Lecture Notes: Designing a Minibinder against a GNAT-Family Acetyltransferase

The target was an acetyltransferase of the GNAT family from Rhodobacterales, and the sequence used may be one domain of it. Enzymes of this family transfer an acetyl group from acetyl-CoA to an acceptor molecule.

Target sequence: MIIRKVAPEDRDAMTAILNEVIAIGGTTAYQKPIESSHFDRFIAPEDDRTFLHVAEADGAIVGFQWMSPDKDGMGTIATFARPGTMQRGIGSALFEQTLKRCREVGYTLLDATIRADNTGGLAYYSKMGFEDHSVTRAVPLSDGTPVDRVHKRMHLR

The site lay mostly on the target's strands, with loops and a short stretch of helix at its edges. It mixed three kinds of surface. Basic residues (R49, K71, R149, R153) offered positive charge, D70 and D111 offered negative charge, and Y30, M74, V139 and P140 offered nonpolar area.

The binder was a helical minibinder of 91 residues. Helix 3 and helix 4 supplied much of its contact surface, and helices 5 and 6 added contacts near the target's loops.

Starting binder sequence: MSLKEKLEKAVESGSLEEFKKILKKYDSPEIEDVLVDLYRKNPKNEVVFKYYLVVEGAIQMGGSEQYEKIKNKEELEKAVKEVKENIGSSQ

Nothing here was measured: the structures and the binding outcomes are all computational predictions. Each mutant below was compared with the parent sequence, meaning the best-ranked design at that point. An edit was carried forward only if its mutant replaced the parent.

1. The first mutant carried D27W + G62L. In the parent sequence, D27, in the loop before helix 3, formed a salt bridge with target R153 and lay against M74. G62, in the loop between helices 4 and 5, only grazed R41 and S68. Were the binder to take on D27W + G62L, the predicted result would be a large loss of binding, so the parent sequence stayed. No reliable placement was obtained for either new side chain. Tryptophan cannot replace the negative charge facing R153, which may have contributed, but the two edits were not separated.

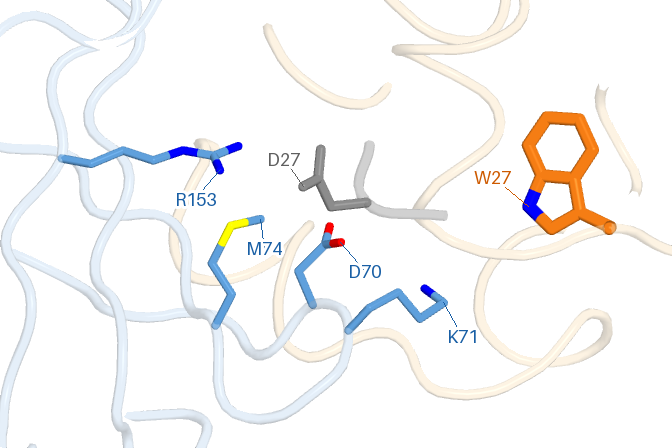
D27W laid onto the earlier design's pose, with the old side chain in gray, the new one in orange and target residues D70, K71, M74 and R153 in blue. Here and below, any dashes link polar atoms that lie close in one sampled model; the description keeps to bonds found in a majority of the models.

2. The next mutant carried K24R + G62I. K24, on helix 2, made only slight contact with target K71, and G62 again sat lightly beside R41 and S68. When K24R + G62I was introduced, the modelled complex with the target was far weaker, and neither edit was kept. The new contacts could not be read with confidence. K24R preserved the positive charge, so the bulkier residue at G62 is the likelier suspect, though this pair does not prove it.

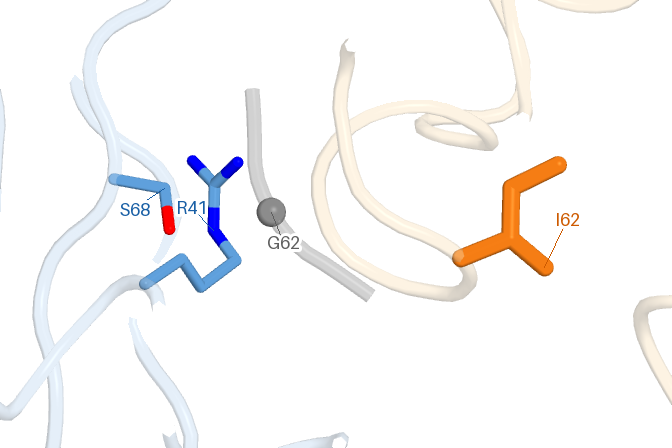
G62I laid onto the earlier design's pose, with target residues R41 and S68.

3. This mutant carried E32A + E85H. E32, on helix 3, formed a salt bridge with target R149, while E85, on helix 6, touched K32 only lightly. Benchmarked against the parent sequence, the E32A + E85H mutant was predicted to rank about equally for binding, and the parent was retained. A32 kept only a faint contact with T136, and H85 brushed K32 and P33. Elsewhere, binder S64 gained a hydrogen bond to the backbone of target P69 and contact with D70. Those gains may have offset the lost salt bridge.

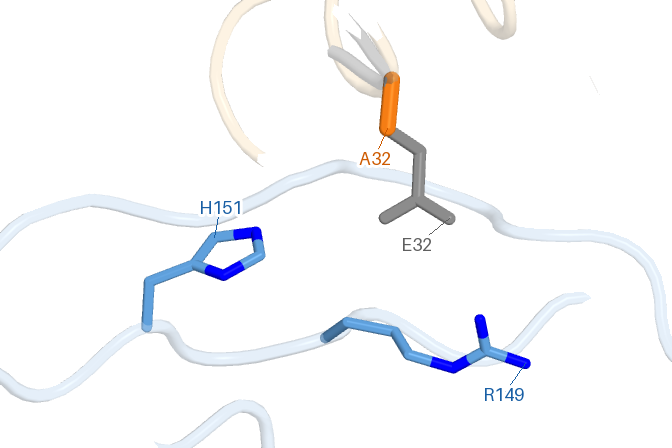
E32A, with target residues R149 and H151.

4. The edits here were V36Q + S64N. V36, on helix 3, rested against target T136 and V139, and S64, on helix 5, hydrogen-bonded to K71. Were the binder to take on V36Q + S64N, the expected result would be a plain loss of binding, and the parent sequence remained in place. The model did not settle on a trustworthy arrangement for the new residues. Polar glutamine is probably a poor match for V139, but the share owed to S64N is unknown.

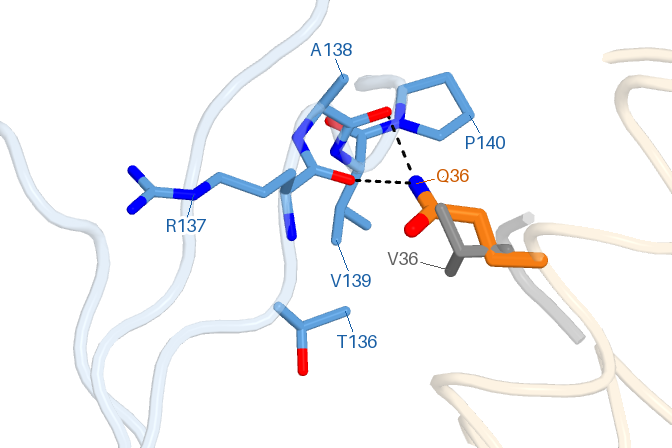
V36Q, with target residues T136, R137, A138, V139 and P140.

5. The next pair was P29V + Q60E. P29, on helix 3, lay against target M74 and H151. Q60, on helix 4, lay against A29, and its backbone hydrogen-bonded to Y30. When P29V + Q60E was introduced, the modelled complex with the target was tighter, and both edits were carried forward. V29 kept H151 but lost M74. E60 kept both of its earlier contacts and added a salt bridge with R149. Binder E32 also gained contact and a hydrogen bond with T136, and Y52 gained a hydrogen bond to the backbone of P140. The new charge pair probably helped, although P29V was never tested apart from it.

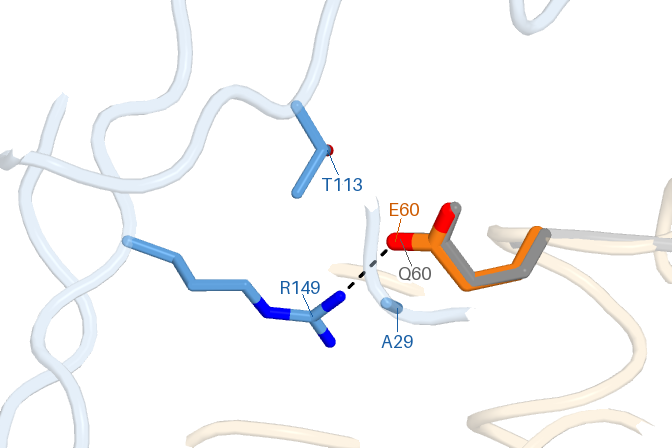
Q60E, with target residues A29, T113 and R149.

6. A single edit, V29L, followed. In the new parent sequence, V29 rested against target H151. Benchmarked against that parent, the V29L mutant was predicted to rank far lower for binding, and V29 was kept. No dependable contacts emerged for L29. The edit exchanged one nonpolar residue for a larger one, so size may have been the problem, but the contacts do not show it.

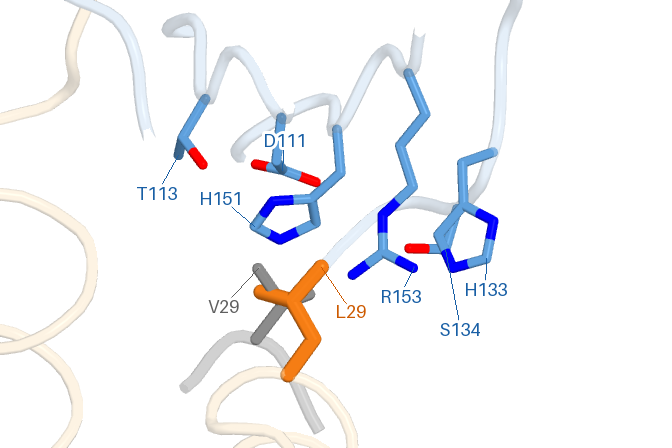
V29L, with target residues D111, T113, H133, S134, H151 and R153.

7. The edit was S28K, at the start of helix 3. S28 hydrogen-bonded to target D70 through both its backbone and its side chain. Were the binder to take on S28K, the predicted result would be an improvement in binding, and K28 entered the parent sequence. K28 formed salt bridges with D70 and D111, hydrogen-bonded to T76 and lay against D70 and M74. Nearby changes were mixed: D33 gained a hydrogen bond to T136, while D27 lost its contact with M74 and E60 lost its backbone bond to Y30. The likely gain came from placing a positive charge near two acids.

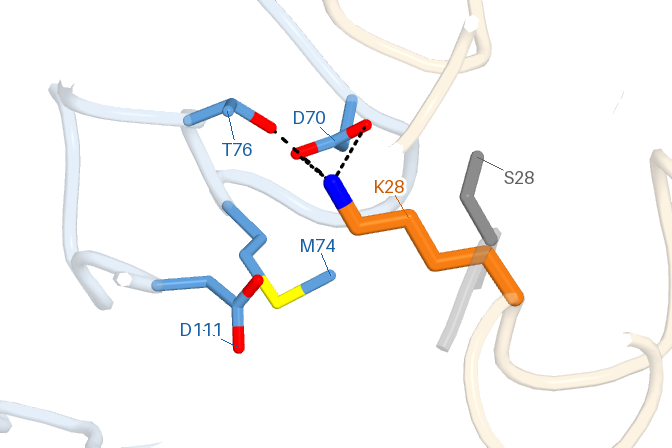
S28K, with target residues D70, M74, T76 and D111.

8. This mutant carried R40K + N86Y. R40, on helix 3, made slight contact with target R137 and A138. N86, on helix 6, lay against Y30 and shared a backbone-to-backbone hydrogen bond with Q31. When R40K + N86Y was introduced, the modelled complex with the target was far weaker, and neither edit was kept. K40 still touched R137 lightly. Y86 moved to I34, losing Y30 and the bond to Q31, and K28 lost D111 and T76. The larger aromatic side chain may have disturbed the fit, but R40K cannot be excluded.

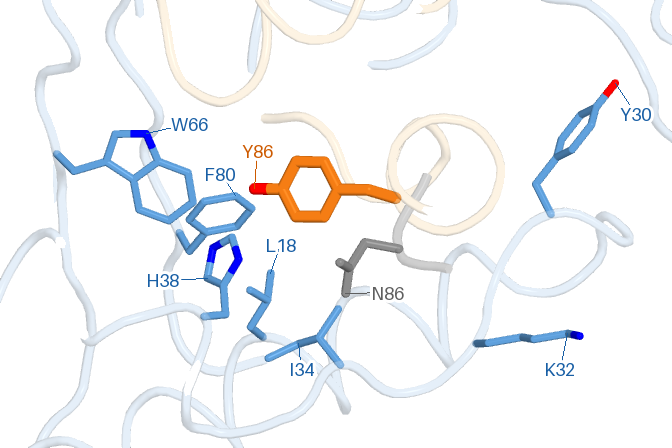
N86Y, with target residues L18, Y30, K32, I34, H38, W66 and F80.

9. The edit was E56M, on helix 4. E56 formed a salt bridge with target R149. Benchmarked against the parent sequence, the E56M mutant was predicted to rank lower for binding, and E56 stayed. M56 lay against L141 instead, and binder I59 lost its contact with H151. The new nonpolar contact probably did not repay the loss of a negative charge near R149.

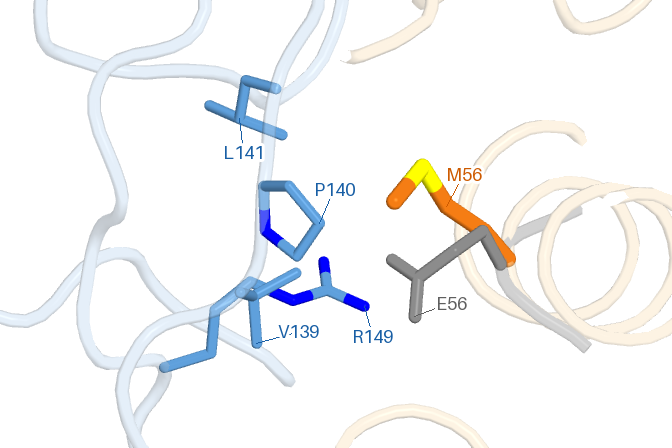
E56M, with target residues V139, P140, L141 and R149.

10. The edit was E32R. By now E32 hydrogen-bonded to target T136 and H151, lay against T136 and formed a salt bridge with R149. Were the binder to take on E32R, the expected result would be a large loss of binding, and the parent sequence was unchanged. The position of R32 was too uncertain to describe. The edit brought a positive charge towards R149, so repulsion is a reasonable inference.

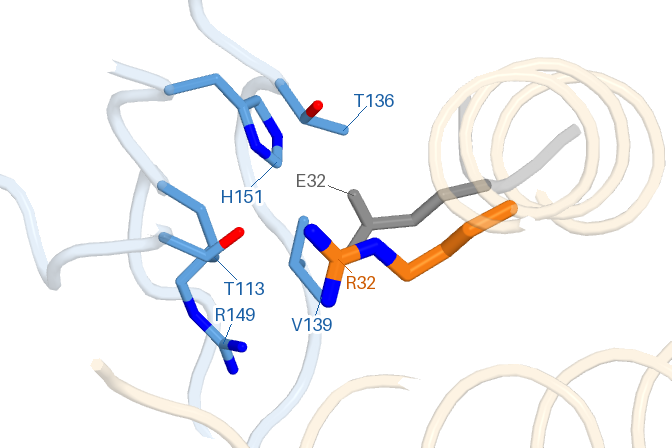
E32R, with target residues T113, T136, V139, R149 and H151.

11. The same position was then changed by E32F, replacing the same hydrogen bonds and salt bridge. When E32F was introduced, the modelled complex with the target was far tighter, and F32 was carried forward. F32 lay against T136 and V139. Binder D33 and V36 gained contact with T136, and R40 with A138. In exchange, Y52 lost its hydrogen bond to the P140 backbone, and E56 its salt bridge with R149. The nonpolar aromatic side chain probably suited V139 better than glutamate did.

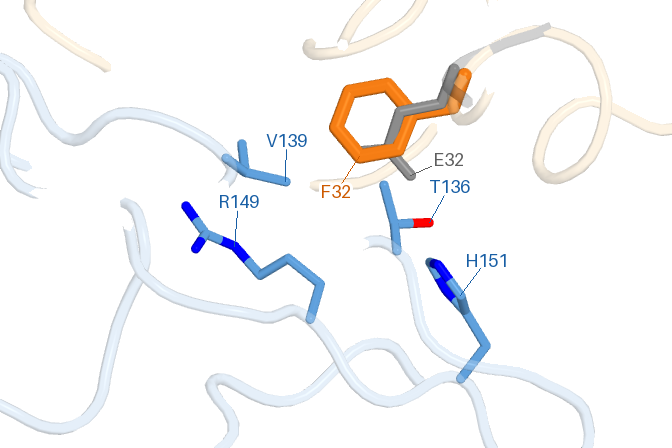
E32F, with target residues T136, V139, R149 and H151.

12. The edit was M61F, at the end of helix 4. The listed contact of M61 was a backbone hydrogen bond to target R41. Benchmarked against the parent sequence, the M61F mutant was predicted to rank about equally for binding, so M61 remained. F61 gained contact with A29 and Y30, and its backbone now bonded to W66 and S68 as well as R41. However, binder I87 lost its own contacts with A29 and Y30. The aromatic ring may simply have taken over surface that I87 had covered.

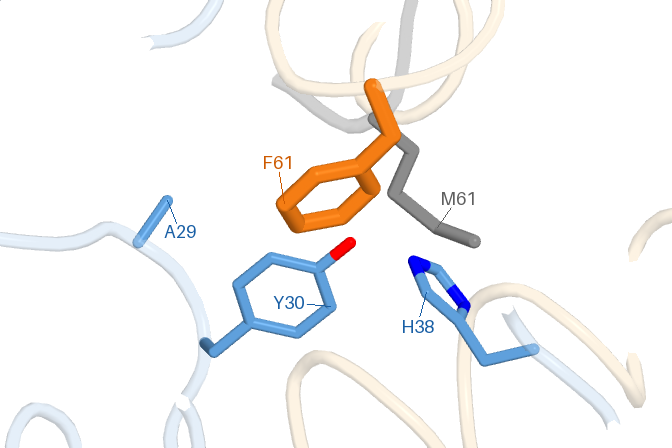
M61F, with target residues A29, Y30 and H38.

13. The edit was N86Q. N86 lay against target Y30 and shared backbone-to-backbone hydrogen bonds with Q31 and K32. Were the binder to take on N86Q, the predicted result would be essentially no change in binding, and N86 was retained. Q86 kept all of these contacts and added I34. Both side chains are uncharged amides, which probably explains why so little shifted.

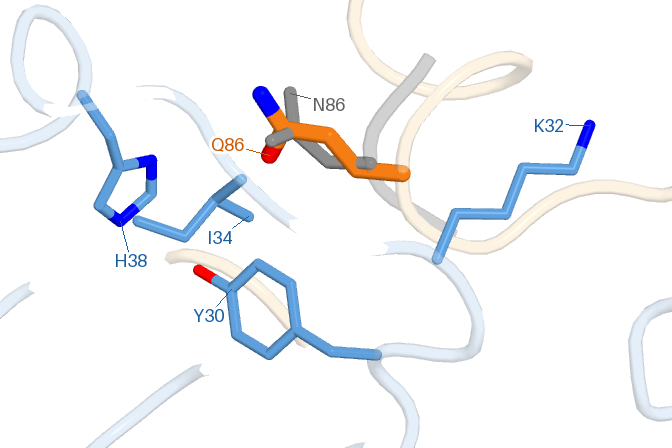
N86Q, with target residues Y30, K32, I34 and H38.

14. The edit was S64D. S64 hydrogen-bonded to target D70 through its backbone and its side chain. When S64D was introduced, the modelled complex with the target was about as tight as before, and S64 stayed. D64 kept the backbone bond, gained a salt bridge with K71 and a hydrogen bond to K71's backbone, but brought its negative charge close to D70. Attraction to K71 and repulsion from D70 may have cancelled.

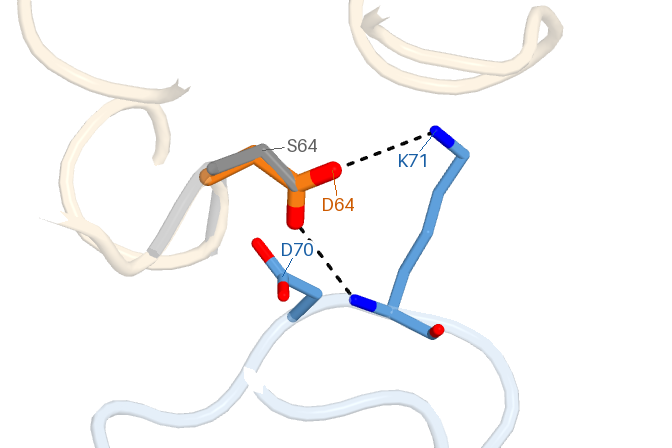
S64D, with target residues D70 and K71.

15. The edit was G88D, in the loop after helix 6. G88 only skimmed target K32 and S142. Benchmarked against the parent sequence, the G88D mutant was predicted to rank lower for binding, and G88 was kept. This happened although D88 lay against both residues and formed a salt bridge with K32. Binder I87 lost its contact with A29, but the contacts do not fully explain the result.

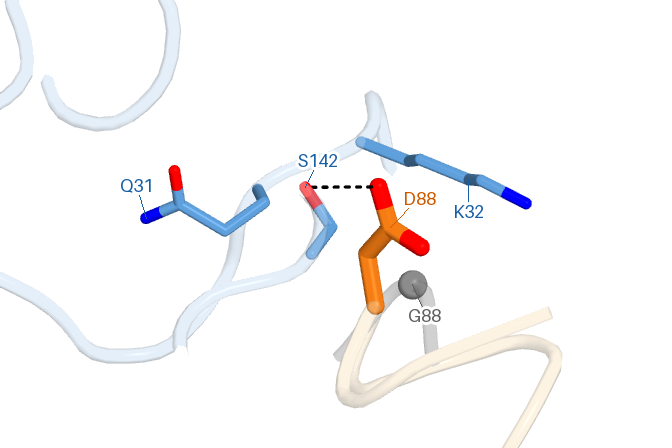
G88D, with target residues Q31, K32 and S142.

16. This mutant carried K28P + M61A. K28 formed salt bridges with target D70 and D111, hydrogen-bonded to T76 and lay against D70 and M74. M61 offered its backbone bond to R41. Were the binder to take on K28P + M61A, the expected result would be a loss of binding, and neither edit was carried forward. P28 kept only M74. A61 touched Y30 and bonded through its backbone to R41, W66 and S68, while I59 lost its side-chain contacts with T113 and H151. Removing the positive charge near two acids probably hurt, though the effect of M61A was not isolated.

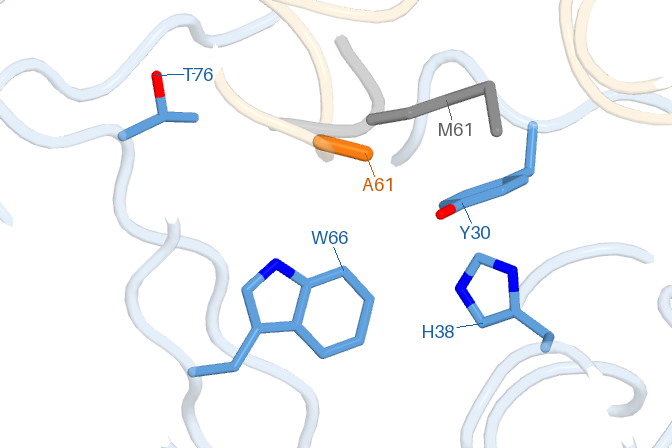
M61A, with target residues Y30, H38, W66 and T76.

17. The edit was M61L, again at the residue whose backbone bonded to target R41. When M61L was introduced, the modelled complex with the target was about as tight as before, so M61 remained. L61 kept the backbone bond and gained contact with Y30, but binder I87 lost A29 and Y30. As with phenylalanine, one nonpolar contact seems to have replaced another.

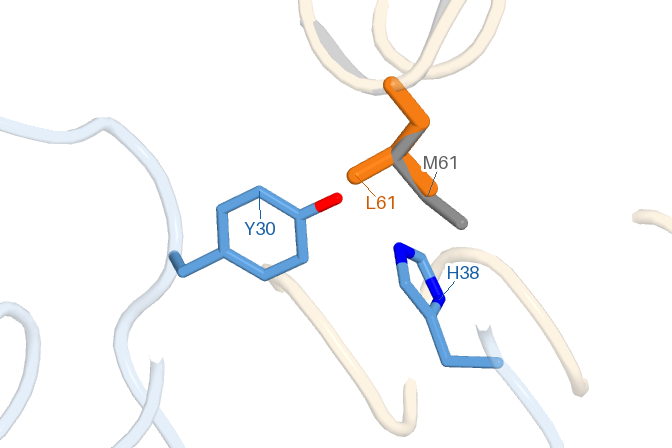
M61L, with target residues Y30 and H38.

18. The edit was V29Y. V29 rested against target H151. Benchmarked against the parent sequence, the V29Y mutant was predicted to rank far lower for binding, and V29 was kept. Y29 hydrogen-bonded to D111 and T113 and lay against D111, H151 and R153. Meanwhile K28 lost M74, D33 lost its contact with T136, and I59 lost H151. The bulkier side chain probably displaced neighbours whose contacts mattered more.

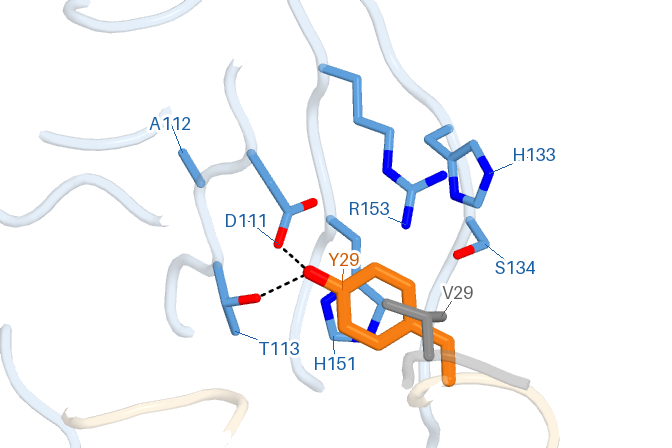
V29Y, with target residues D111, A112, T113, H133, S134, H151 and R153.

The best design overall was therefore the parent sequence that had accumulated P29V + Q60E, S28K and E32F. It was predicted to bind far better than the starting binder.

Final binder sequence: MSLKEKLEKAVESGSLEEFKKILKKYDKVEIFDVLVDLYRKNPKNEVVFKYYLVVEGAIEMGGSEQYEKIKNKEELEKAVKEVKENIGSSQ

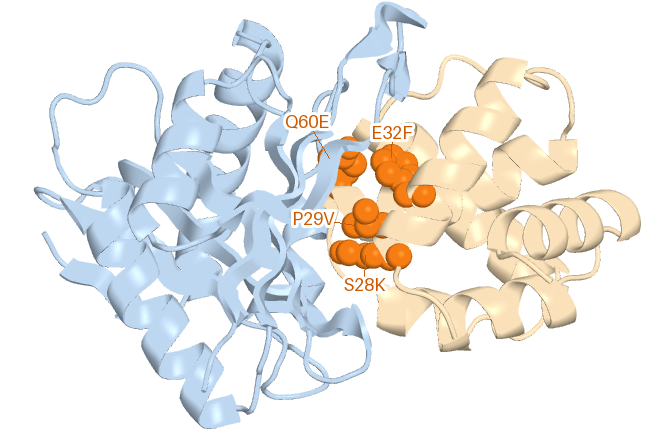
The whole final complex, with the target in pale blue, the binder in pale orange and the side chains that differ from the start shown as orange spheres.

What this target wants from a binder

The predictions favored a helix 3 that changes character along its length. At position 28, near target D70 and D111, they favored a positive side chain, with lysine ahead of serine; proline appeared only in a losing pair. Position 29, beside H151, favored compact valine, since leucine and tyrosine both brought large predicted losses. Position 32, facing T136 and V139, favored phenylalanine. Glutamate was workable there and alanine was tolerated in an earlier pair, but arginine was strongly disfavored. V36 lay on the same nonpolar patch, and the paired V36Q result weakly supports keeping it nonpolar.

Around target R149, the predictions favored negative charge from helix 4. E56 was better kept than replaced by methionine, and E60 probably helped, though it arrived together with P29V. D27 is a sensible partner for R153, but its replacement was tested only alongside a change at G62. Both bulky edits at G62 came in losing pairs, so a small residue there is the cautious choice.

Other positions were more forgiving. Position 61 accepted methionine, leucine or phenylalanine about equally, position 64 accepted serine or aspartate, and position 86 accepted asparagine or glutamine. Tyrosine at 86 is a risk, with the doubt that it was paired with R40K. G88 was better left as glycine.

The broad lesson is to match charge and size to the local surface, and not to judge an edit by its new contacts alone. V29Y and G88D both gained contacts, yet both were predicted to weaken binding.